Nanobody design notes: a helical site on a Dietzia helicase

The most distinctive residue of this site is a tyrosine on a helix, a broad aromatic ring among mostly small or greasy neighbours. It belongs to a helicase from Dietzia, and the sequence used may be only one domain of that protein. The binder is a nanobody of 125 residues. Everything below, structures and outcomes alike, was computed; none of it was measured, and whether any of these designs really binds is unknown.

Target sequence: MSDDEQPPLEHAYAVLQYASWRAANPGRGVPAGFVTDSGFALGTWVRRMRAARRAGTLTAGRVHELDELGFTWSGDEDRRLGRNLRSAHRWSEMLGELDAYLAEHGDVIVPAKYVTPSGNRLGAWLSTQQRAWRRGALAEERRADLHRRGVRPTRDETLQAALDRSPVLAVHDPVRRHLP

Starting nanobody: QVQLQESGGGLVQAGGSLRLSCAASGGTISDYLMGWFRQAPGKEREFVAASLGGFDLTYYADSVRGRFTISRDNAKNTVYLEMNSLKPEDTAVYYCAAADPDTPYYRSEEAFQFWGQGTQVTVSS

Numbering is sequential along each chain, so nanobody positions do not follow an antibody scheme. On the target, the tyrosine is Y13. Its helix also presents L9, E10, H11, A12, V15, L16, Q17, A19 and S20. A second helix adds E65, E68 and L69, and a loop adds S38, G39 and F40.

In the starting model, the nanobody's framework residues F37 and F47 sat against target L9, joined by F112 from CDR3. L33 in CDR1 covered A12 and L16. In CDR2, L52 lay on V15 and L16, F55 on A19 and L69, and L57 on E65 and L69, while Y59 touched H11, A12 and E65 and hydrogen-bonded to E65. In CDR3, Y105 and A111 met Y13, and P101 lay on L16 and S20.

The first candidate carried A99Y+A111I, both in CDR3. A99 made only marginal contact with target L16, while A111 rested on Y13. Binding to the target under A99Y+A111I was predicted to be preserved, so the starting design remained the best design so far. Y99 reached Y13 and L16 and hydrogen-bonded to Q17, and I111 stayed on Y13. Elsewhere, F47 gained P8, but L33 lost A12, and P101 lost S20 and its backbone hydrogen bond to Q17. The new contacts were probably offset by those losses.

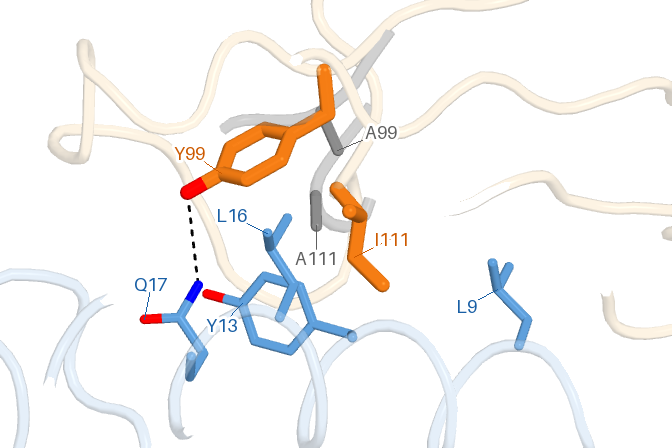
Close-up of A99Y+A111I, with the old side chains in gray, the new ones in orange, and target residues L9, Y13, L16 and Q17 in blue. In every panel, a dashed line is a polar contact in that particular model; the description keeps to bonds found in a majority of the models.

The next candidate combined Y105F+S108G in CDR3. Y105 lay against target Y13 and F40 and shared a backbone-to-backbone hydrogen bond with S38; S108 only grazed L9 and E10. The Y105F+S108G variant was scored against the best design so far, and its predicted binding was judged equivalent. The mutations were not carried forward. F105 kept Y13 and F40, though the hydrogen bond with S38 was no longer seen, and G108 just grazed L9. Keeping the aromatic ring at 105 may be what held the result level.

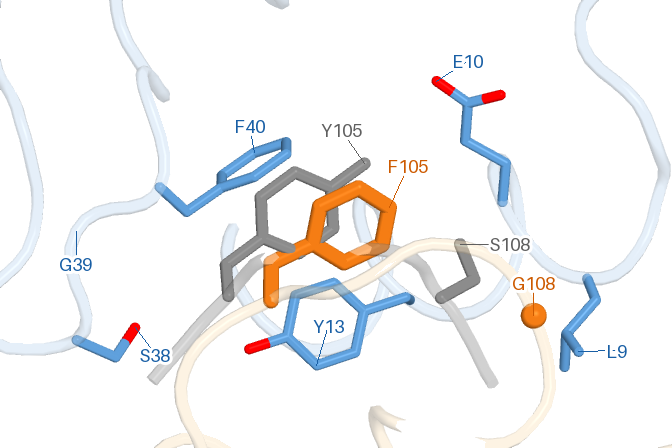
Close-up of Y105F+S108G, with target residues L9, E10, Y13, S38, G39 and F40.

A50Y+L52Y placed two tyrosines in CDR2. A50 had no steady contact with the target, and L52 lay on V15 and L16. The predicted affinity of the A50Y+L52Y variant, set against the best design so far, came out far behind, and the design was left unchanged. The model did not settle on a reliable placement for this variant, so its new contacts cannot be read. Two bulky, partly polar side chains may have been too much for this nonpolar area, but the mutations were not separated.

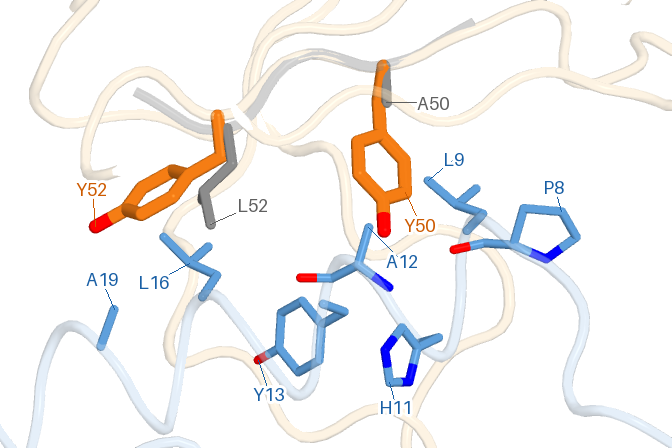
Close-up of A50Y+L52Y, laid onto the earlier design's pose, with target residues P8, L9, H11, A12, Y13, L16 and A19.

G54V+D102S paired a CDR2 mutation with one in CDR3. G54 made no steady contact, and D102 came only marginally near target S38. Binding to the target under G54V+D102S was predicted to be improved, and this variant became the best design so far. V54 still made no steady contact, and S102 stayed at the margin of S38. The contacts do not explain the gain, nor can it be assigned to either mutation.

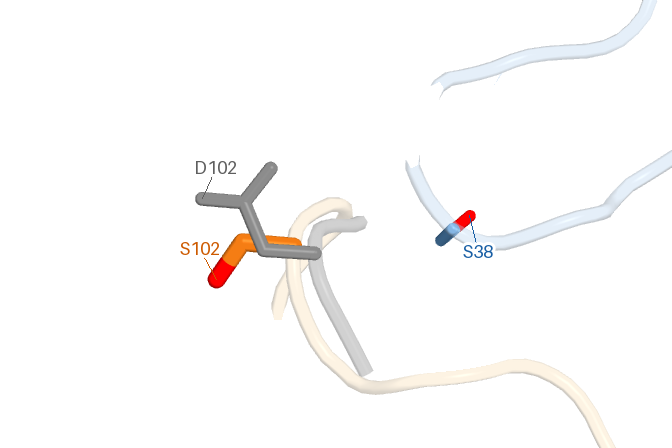
Close-up of D102S, with target residue S38.

R107N changed a CDR3 residue whose long, positively charged side chain had no steady contact with the target. The R107N variant was scored against the best design so far, and its predicted binding was judged better. It was carried forward. N107 made no steady contact either, and the backbone hydrogen bond from T103 to target Y13 disappeared. The reason is therefore not visible at the interface.

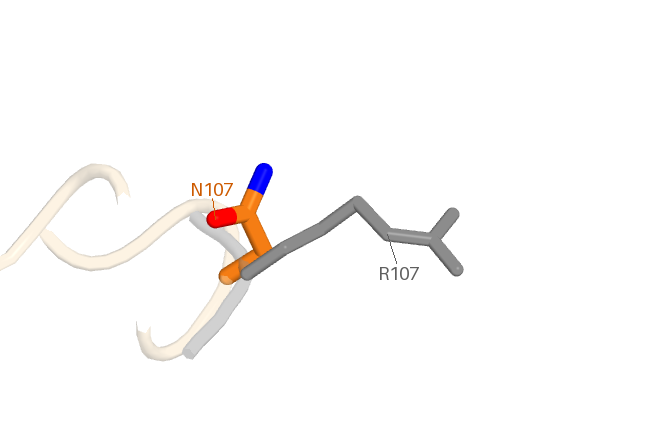
Close-up of R107N, with no target residue close enough to be drawn.

S102N returned to the CDR3 position near target S38, where S102 made only slight contact. It swapped one small polar side chain for a somewhat larger one. The predicted affinity of the S102N variant, set against the best design so far, came out even, and S102 was kept. N102 remained at the edge of S38. With so little contact before or after, the choice between these two uncharged polar residues probably mattered little.

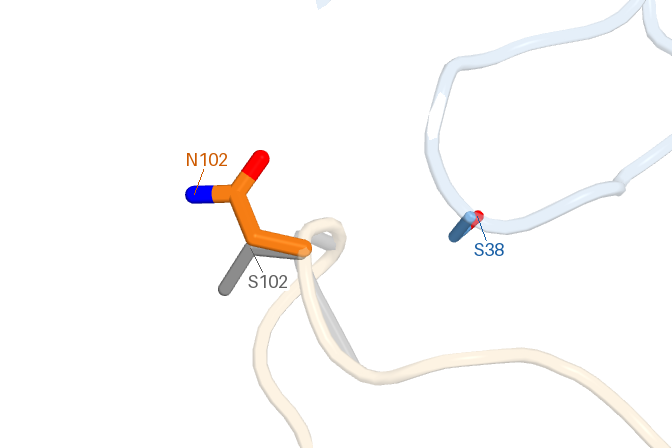
Close-up of S102N, with target residue S38.

F55Y added a hydroxyl to a CDR2 ring. In the best design so far, F55 lay on target L69; its earlier contact with A19 was no longer present. Binding to the target under F55Y was predicted to be preserved, and the design stayed as it was. Y55 touched both A19 and L69. The aromatic ring was retained, which may be why the extra hydroxyl made little difference.

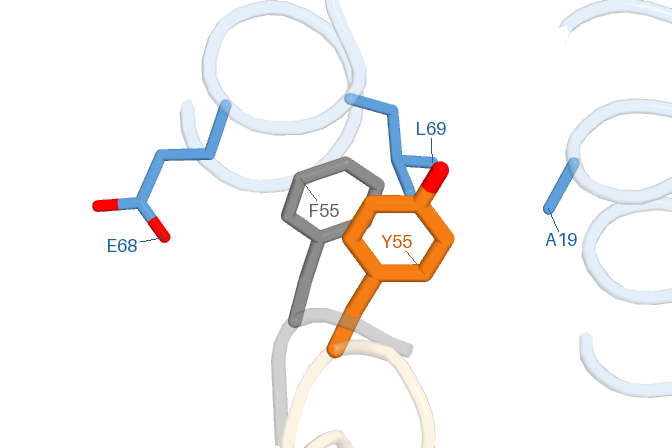
Close-up of F55Y, with target residues A19, E68 and L69.

F55M+P104V replaced the same CDR2 ring with a flexible, nonpolar chain and changed a CDR3 proline to valine. F55 lay on target L69, while P104 came only marginally near S38. The F55M+P104V variant was scored against the best design so far, and its predicted binding was judged equivalent. Neither mutation was kept. M55 touched E68 and L69, V104 stayed marginal to S38, and V54 gained A19. Both new side chains remained nonpolar, which may have helped the pair hold level.

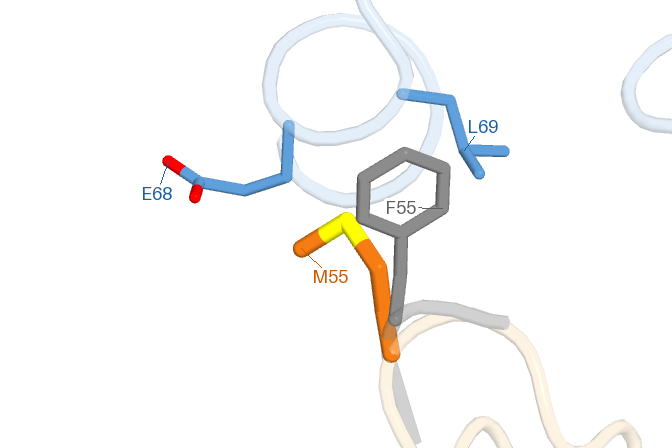
Close-up of F55M, with target residues E68 and L69.

P104S tested a small polar side chain at that CDR3 proline, which still made only marginal contact with target S38. The predicted affinity of the P104S variant, set against the best design so far, came out far behind, and P104 was retained. S104 was no closer to S38, but nearby P101 lost its backbone hydrogen bond to S38. Serine's polarity may suit this stretch of the loop poorly, an inference that also fits the even result for the pair containing nonpolar valine.

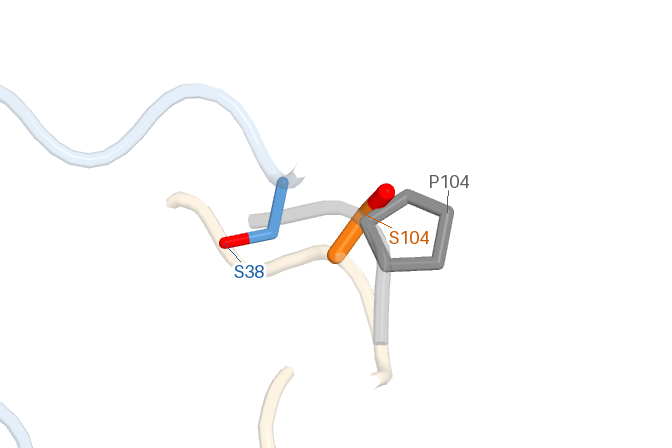
Close-up of P104S, with target residue S38.

E109K reversed a charge near the end of CDR3, where E109 only skimmed target L9. Binding to the target under E109K was predicted to be preserved, and the mutation was not adopted. K109 also only skimmed L9, while Y105 gained contact with G39. The side chain at 109 probably engaged the target too little for its charge to count for much.

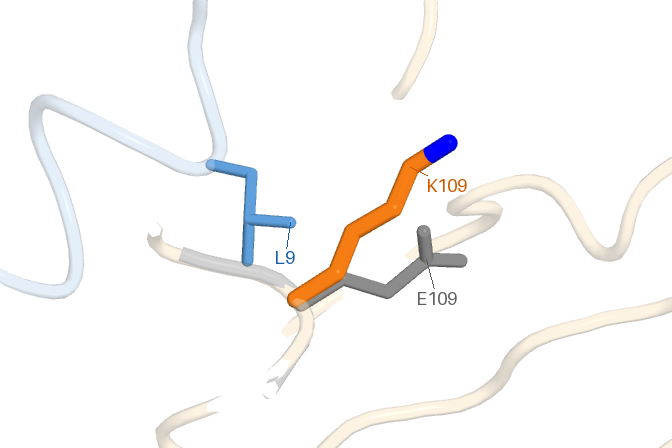
Close-up of E109K, with target residue L9.

S108G removed a CDR3 side chain that, in the best design so far, lay against target L9 and E10. The S108G variant was scored against that design, and its predicted binding was judged worse. S108 stayed. G108 barely reached L9, although T103 regained its backbone hydrogen bond to Y13. Glycine has no side chain with which to cover L9 and E10, a likely reason for the drop. In the earlier pair, S108 had made only marginal contact to begin with, so there was less to lose.

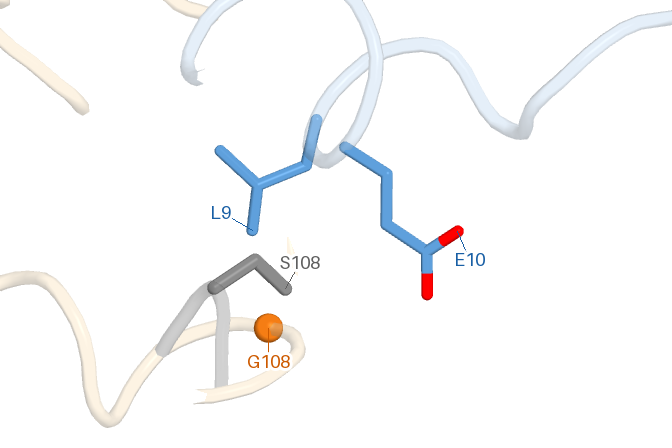
Close-up of S108G, with target residues L9 and E10.

F55L+S108V brought a branched nonpolar side chain to each of two positions. F55 in CDR2 lay on target L69, and S108 in CDR3 lay on L9 and E10. The predicted affinity of the F55L+S108V variant, set against the best design so far, came out ahead, and both mutations were carried forward. L55 touched E68 and L69, while V108 covered L9, E10 and Y13. V54 also gained L69, and Y105 gained G39. Wider nonpolar contact probably helped, but the two contributions were not separated.

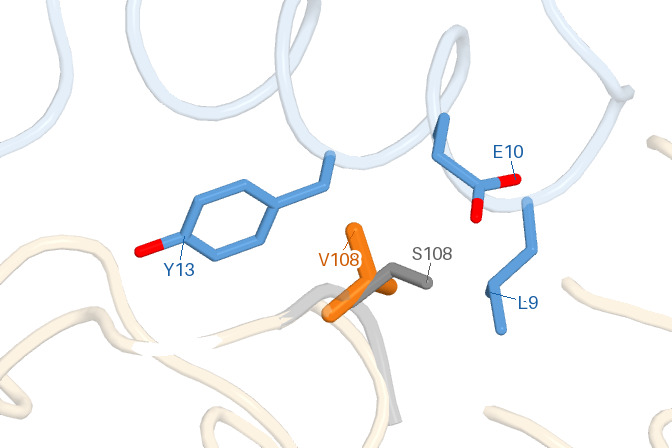
Close-up of S108V, with target residues L9, E10 and Y13.

Y59S cut back a large CDR2 side chain. Y59 lay on target H11, A12 and E65 and hydrogen-bonded to E65. Binding to the target under Y59S was predicted to be impaired, so Y59 was kept. S59 touched P8 instead, and its side chain hydrogen-bonded to the backbone there. L57 gained A12 and V15 but lost L69, as did V54. Serine is probably too small to replace the tyrosine ring over H11 and A12.

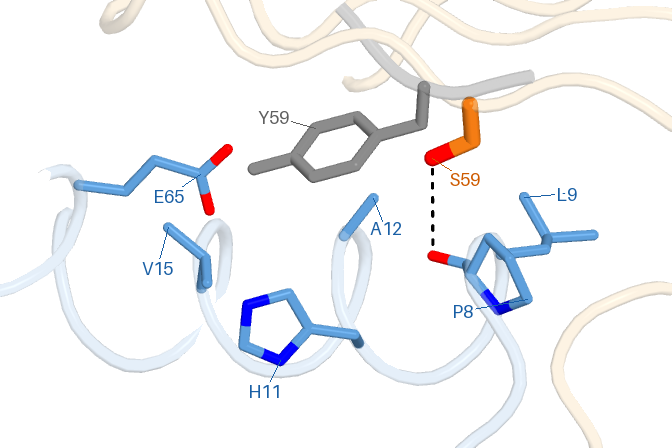
Close-up of Y59S, with target residues P8, L9, H11, A12, V15 and E65.

E109F placed an aromatic ring near the end of CDR3, where E109 had no steady contact with the target. The E109F variant was scored against the best design so far, and its predicted binding was judged equivalent. The design did not change. F109 lay on L9, a sensible nonpolar partner. However, three other phenylalanines already touched L9, so one more may have added little.

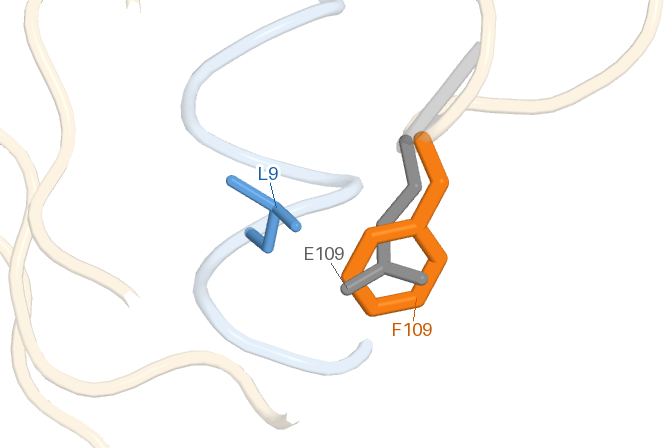
Close-up of E109F, with target residue L9.

L33F+A99P altered CDR1 and CDR3 together. L33 covered target A12, Y13 and L16, while A99 made slight contact with L16. The predicted affinity of the L33F+A99P variant, set against the best design so far, came out far behind, and neither mutation was kept. F33 held its three partners and added L9, but P99 had no steady contact. L52 gained A12 and L55 gained A19, while V54 lost L69, L55 lost E68 and P101 lost L16. The larger ring at 33 may have disturbed its surroundings, but the pair leaves the cause unresolved.

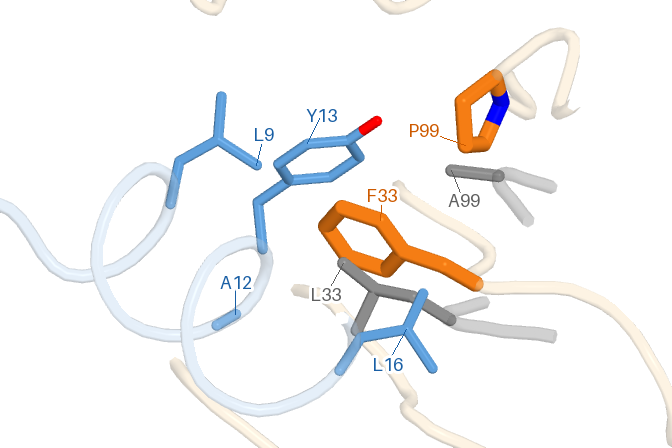
Close-up of L33F+A99P, with target residues L9, A12, Y13 and L16.

Y59H+E109F paired a smaller, polar ring in CDR2 with the phenylalanine already tried in CDR3. Y59 touched target H11, A12 and E65 and hydrogen-bonded to E65; E109 had no steady contact. Binding to the target under Y59H+E109F was predicted to be impaired, and the best design so far stood. H59 kept the hydrogen bond to E65 but packed only against A12, while F109 lay on L9 and F47 gained P8. Since E109F alone had come out even, the drop points to Y59H, perhaps because the smaller ring covered less of the helix.

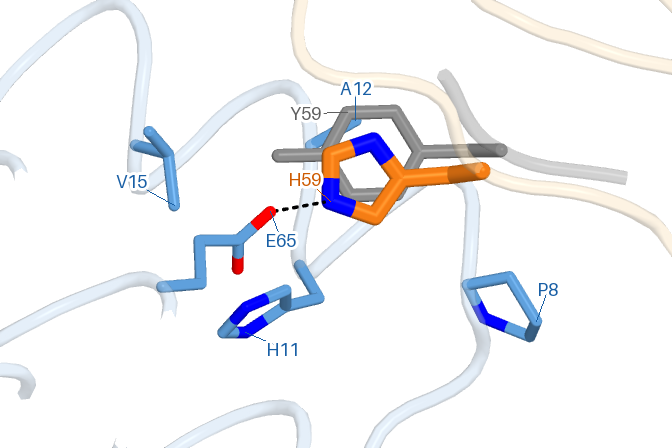
Close-up of Y59H, with target residues P8, H11, A12, V15 and E65.

Y59F+F112Y removed a hydroxyl in CDR2 and added one in CDR3. Y59 had the same contacts with target H11, A12 and E65, including the hydrogen bond, and F112 lay on L9. The Y59F+F112Y variant was scored against the best design so far, and its predicted binding was judged far worse. Both original residues were retained. F59 kept H11 and A12 but lost E65, and Y112 stayed on L9. L33 lost Y13, V54 lost L69 and L55 lost E68. Phenylalanine cannot make the hydrogen bond to E65, which may be part of the reason; the effect of F112Y is unknown.

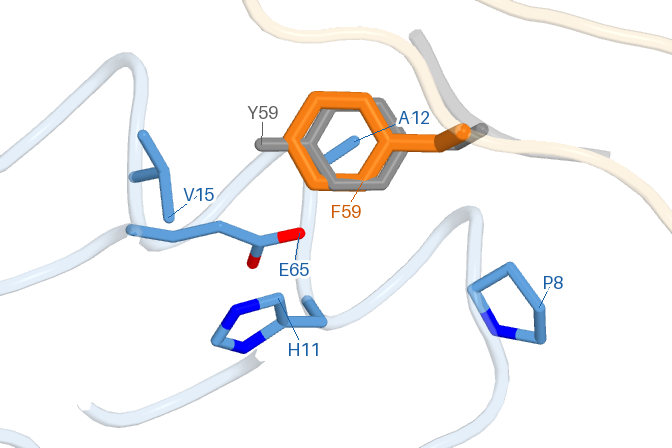
Close-up of Y59F, with target residues P8, H11, A12, V15 and E65.

L33E+Y105L put a negative charge in CDR1 and replaced a CDR3 ring with leucine. L33 lay on target A12, Y13 and L16. Y105 lay on Y13, G39 and F40 and shared its backbone hydrogen bond with S38. The predicted affinity of the L33E+Y105L variant, set against the best design so far, came out far behind, and the mutations were dropped. No dependable placement emerged, so the new contacts are unknown. A charge at 33 would suit its nonpolar surroundings badly, but the loss of the ring at 105 could also have contributed.

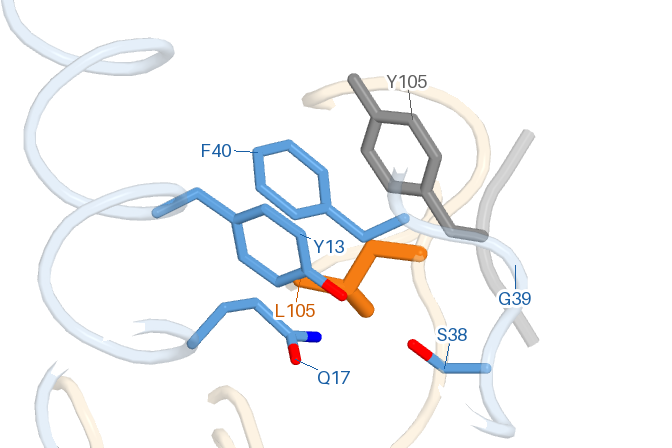
Close-up of Y105L, laid onto the earlier design's pose, with target residues Y13, Q17, S38, G39 and F40.

The overall best was therefore the design carrying G54V, F55L, D102S, R107N and S108V, predicted to bind far better than the starting nanobody.

Best design: QVQLQESGGGLVQAGGSLRLSCAASGGTISDYLMGWFRQAPGKEREFVAASLGVLDLTYYADSVRGRFTISRDNAKNTVYLEMNSLKPEDTAVYYCAAADPSTPYYNVEEAFQFWGQGTQVTVSS

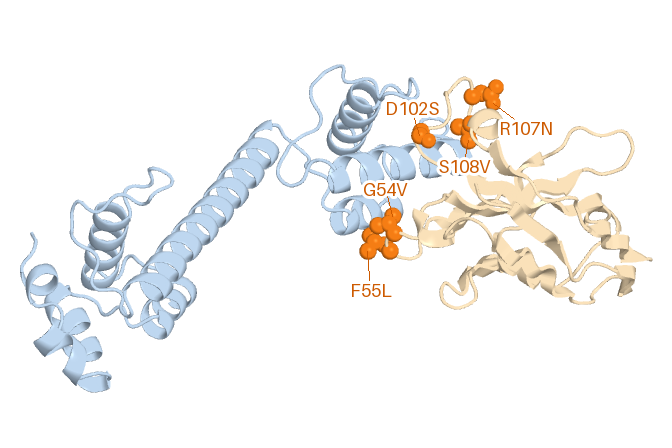
The whole final complex, with the target in pale blue, the binder in pale orange, and the side chains that differ from the start as orange spheres.

What this target wants from a binder, as far as the predictions go, is a mostly nonpolar surface that follows the Y13 helix and reaches L69, with a few well-placed polar contacts. They favor leucine at 33, over A12, Y13 and L16, and at 52, over V15 and L16. The alternatives at both positions fared much worse, though always alongside a second mutation. F37, F47 and F112 cover L9; the first two were never varied, and F112Y was not tested alone.

Around L69, the predictions favor nonpolar side chains at 54, 55 and 57. Position 55 accepted tyrosine, and methionine in a pair, without a clear change, while leucine came with a gain shared with S108V. Position 59 has the clearest demand: tyrosine, which combines a ring over H11 and A12 with a hydrogen bond to E65. Serine was predicted to be worse, and the pairs with histidine and phenylalanine also fell behind.

In CDR3, P101 supplies contacts with L16 and S20 and backbone hydrogen bonds to Q17 and S38. An aromatic residue at 105 suits Y13 and F40. Position 108 favors a side chain that covers L9 and E10, with valine also reaching Y13; glycine gave that cover away. Serine at 104 is best avoided even though the residue there hardly meets the target. Position 109 appears tolerant, and extra contact with L9 there brought no predicted gain. The benefits seen with G54V+D102S and with R107N are worth keeping, but their causes remain open.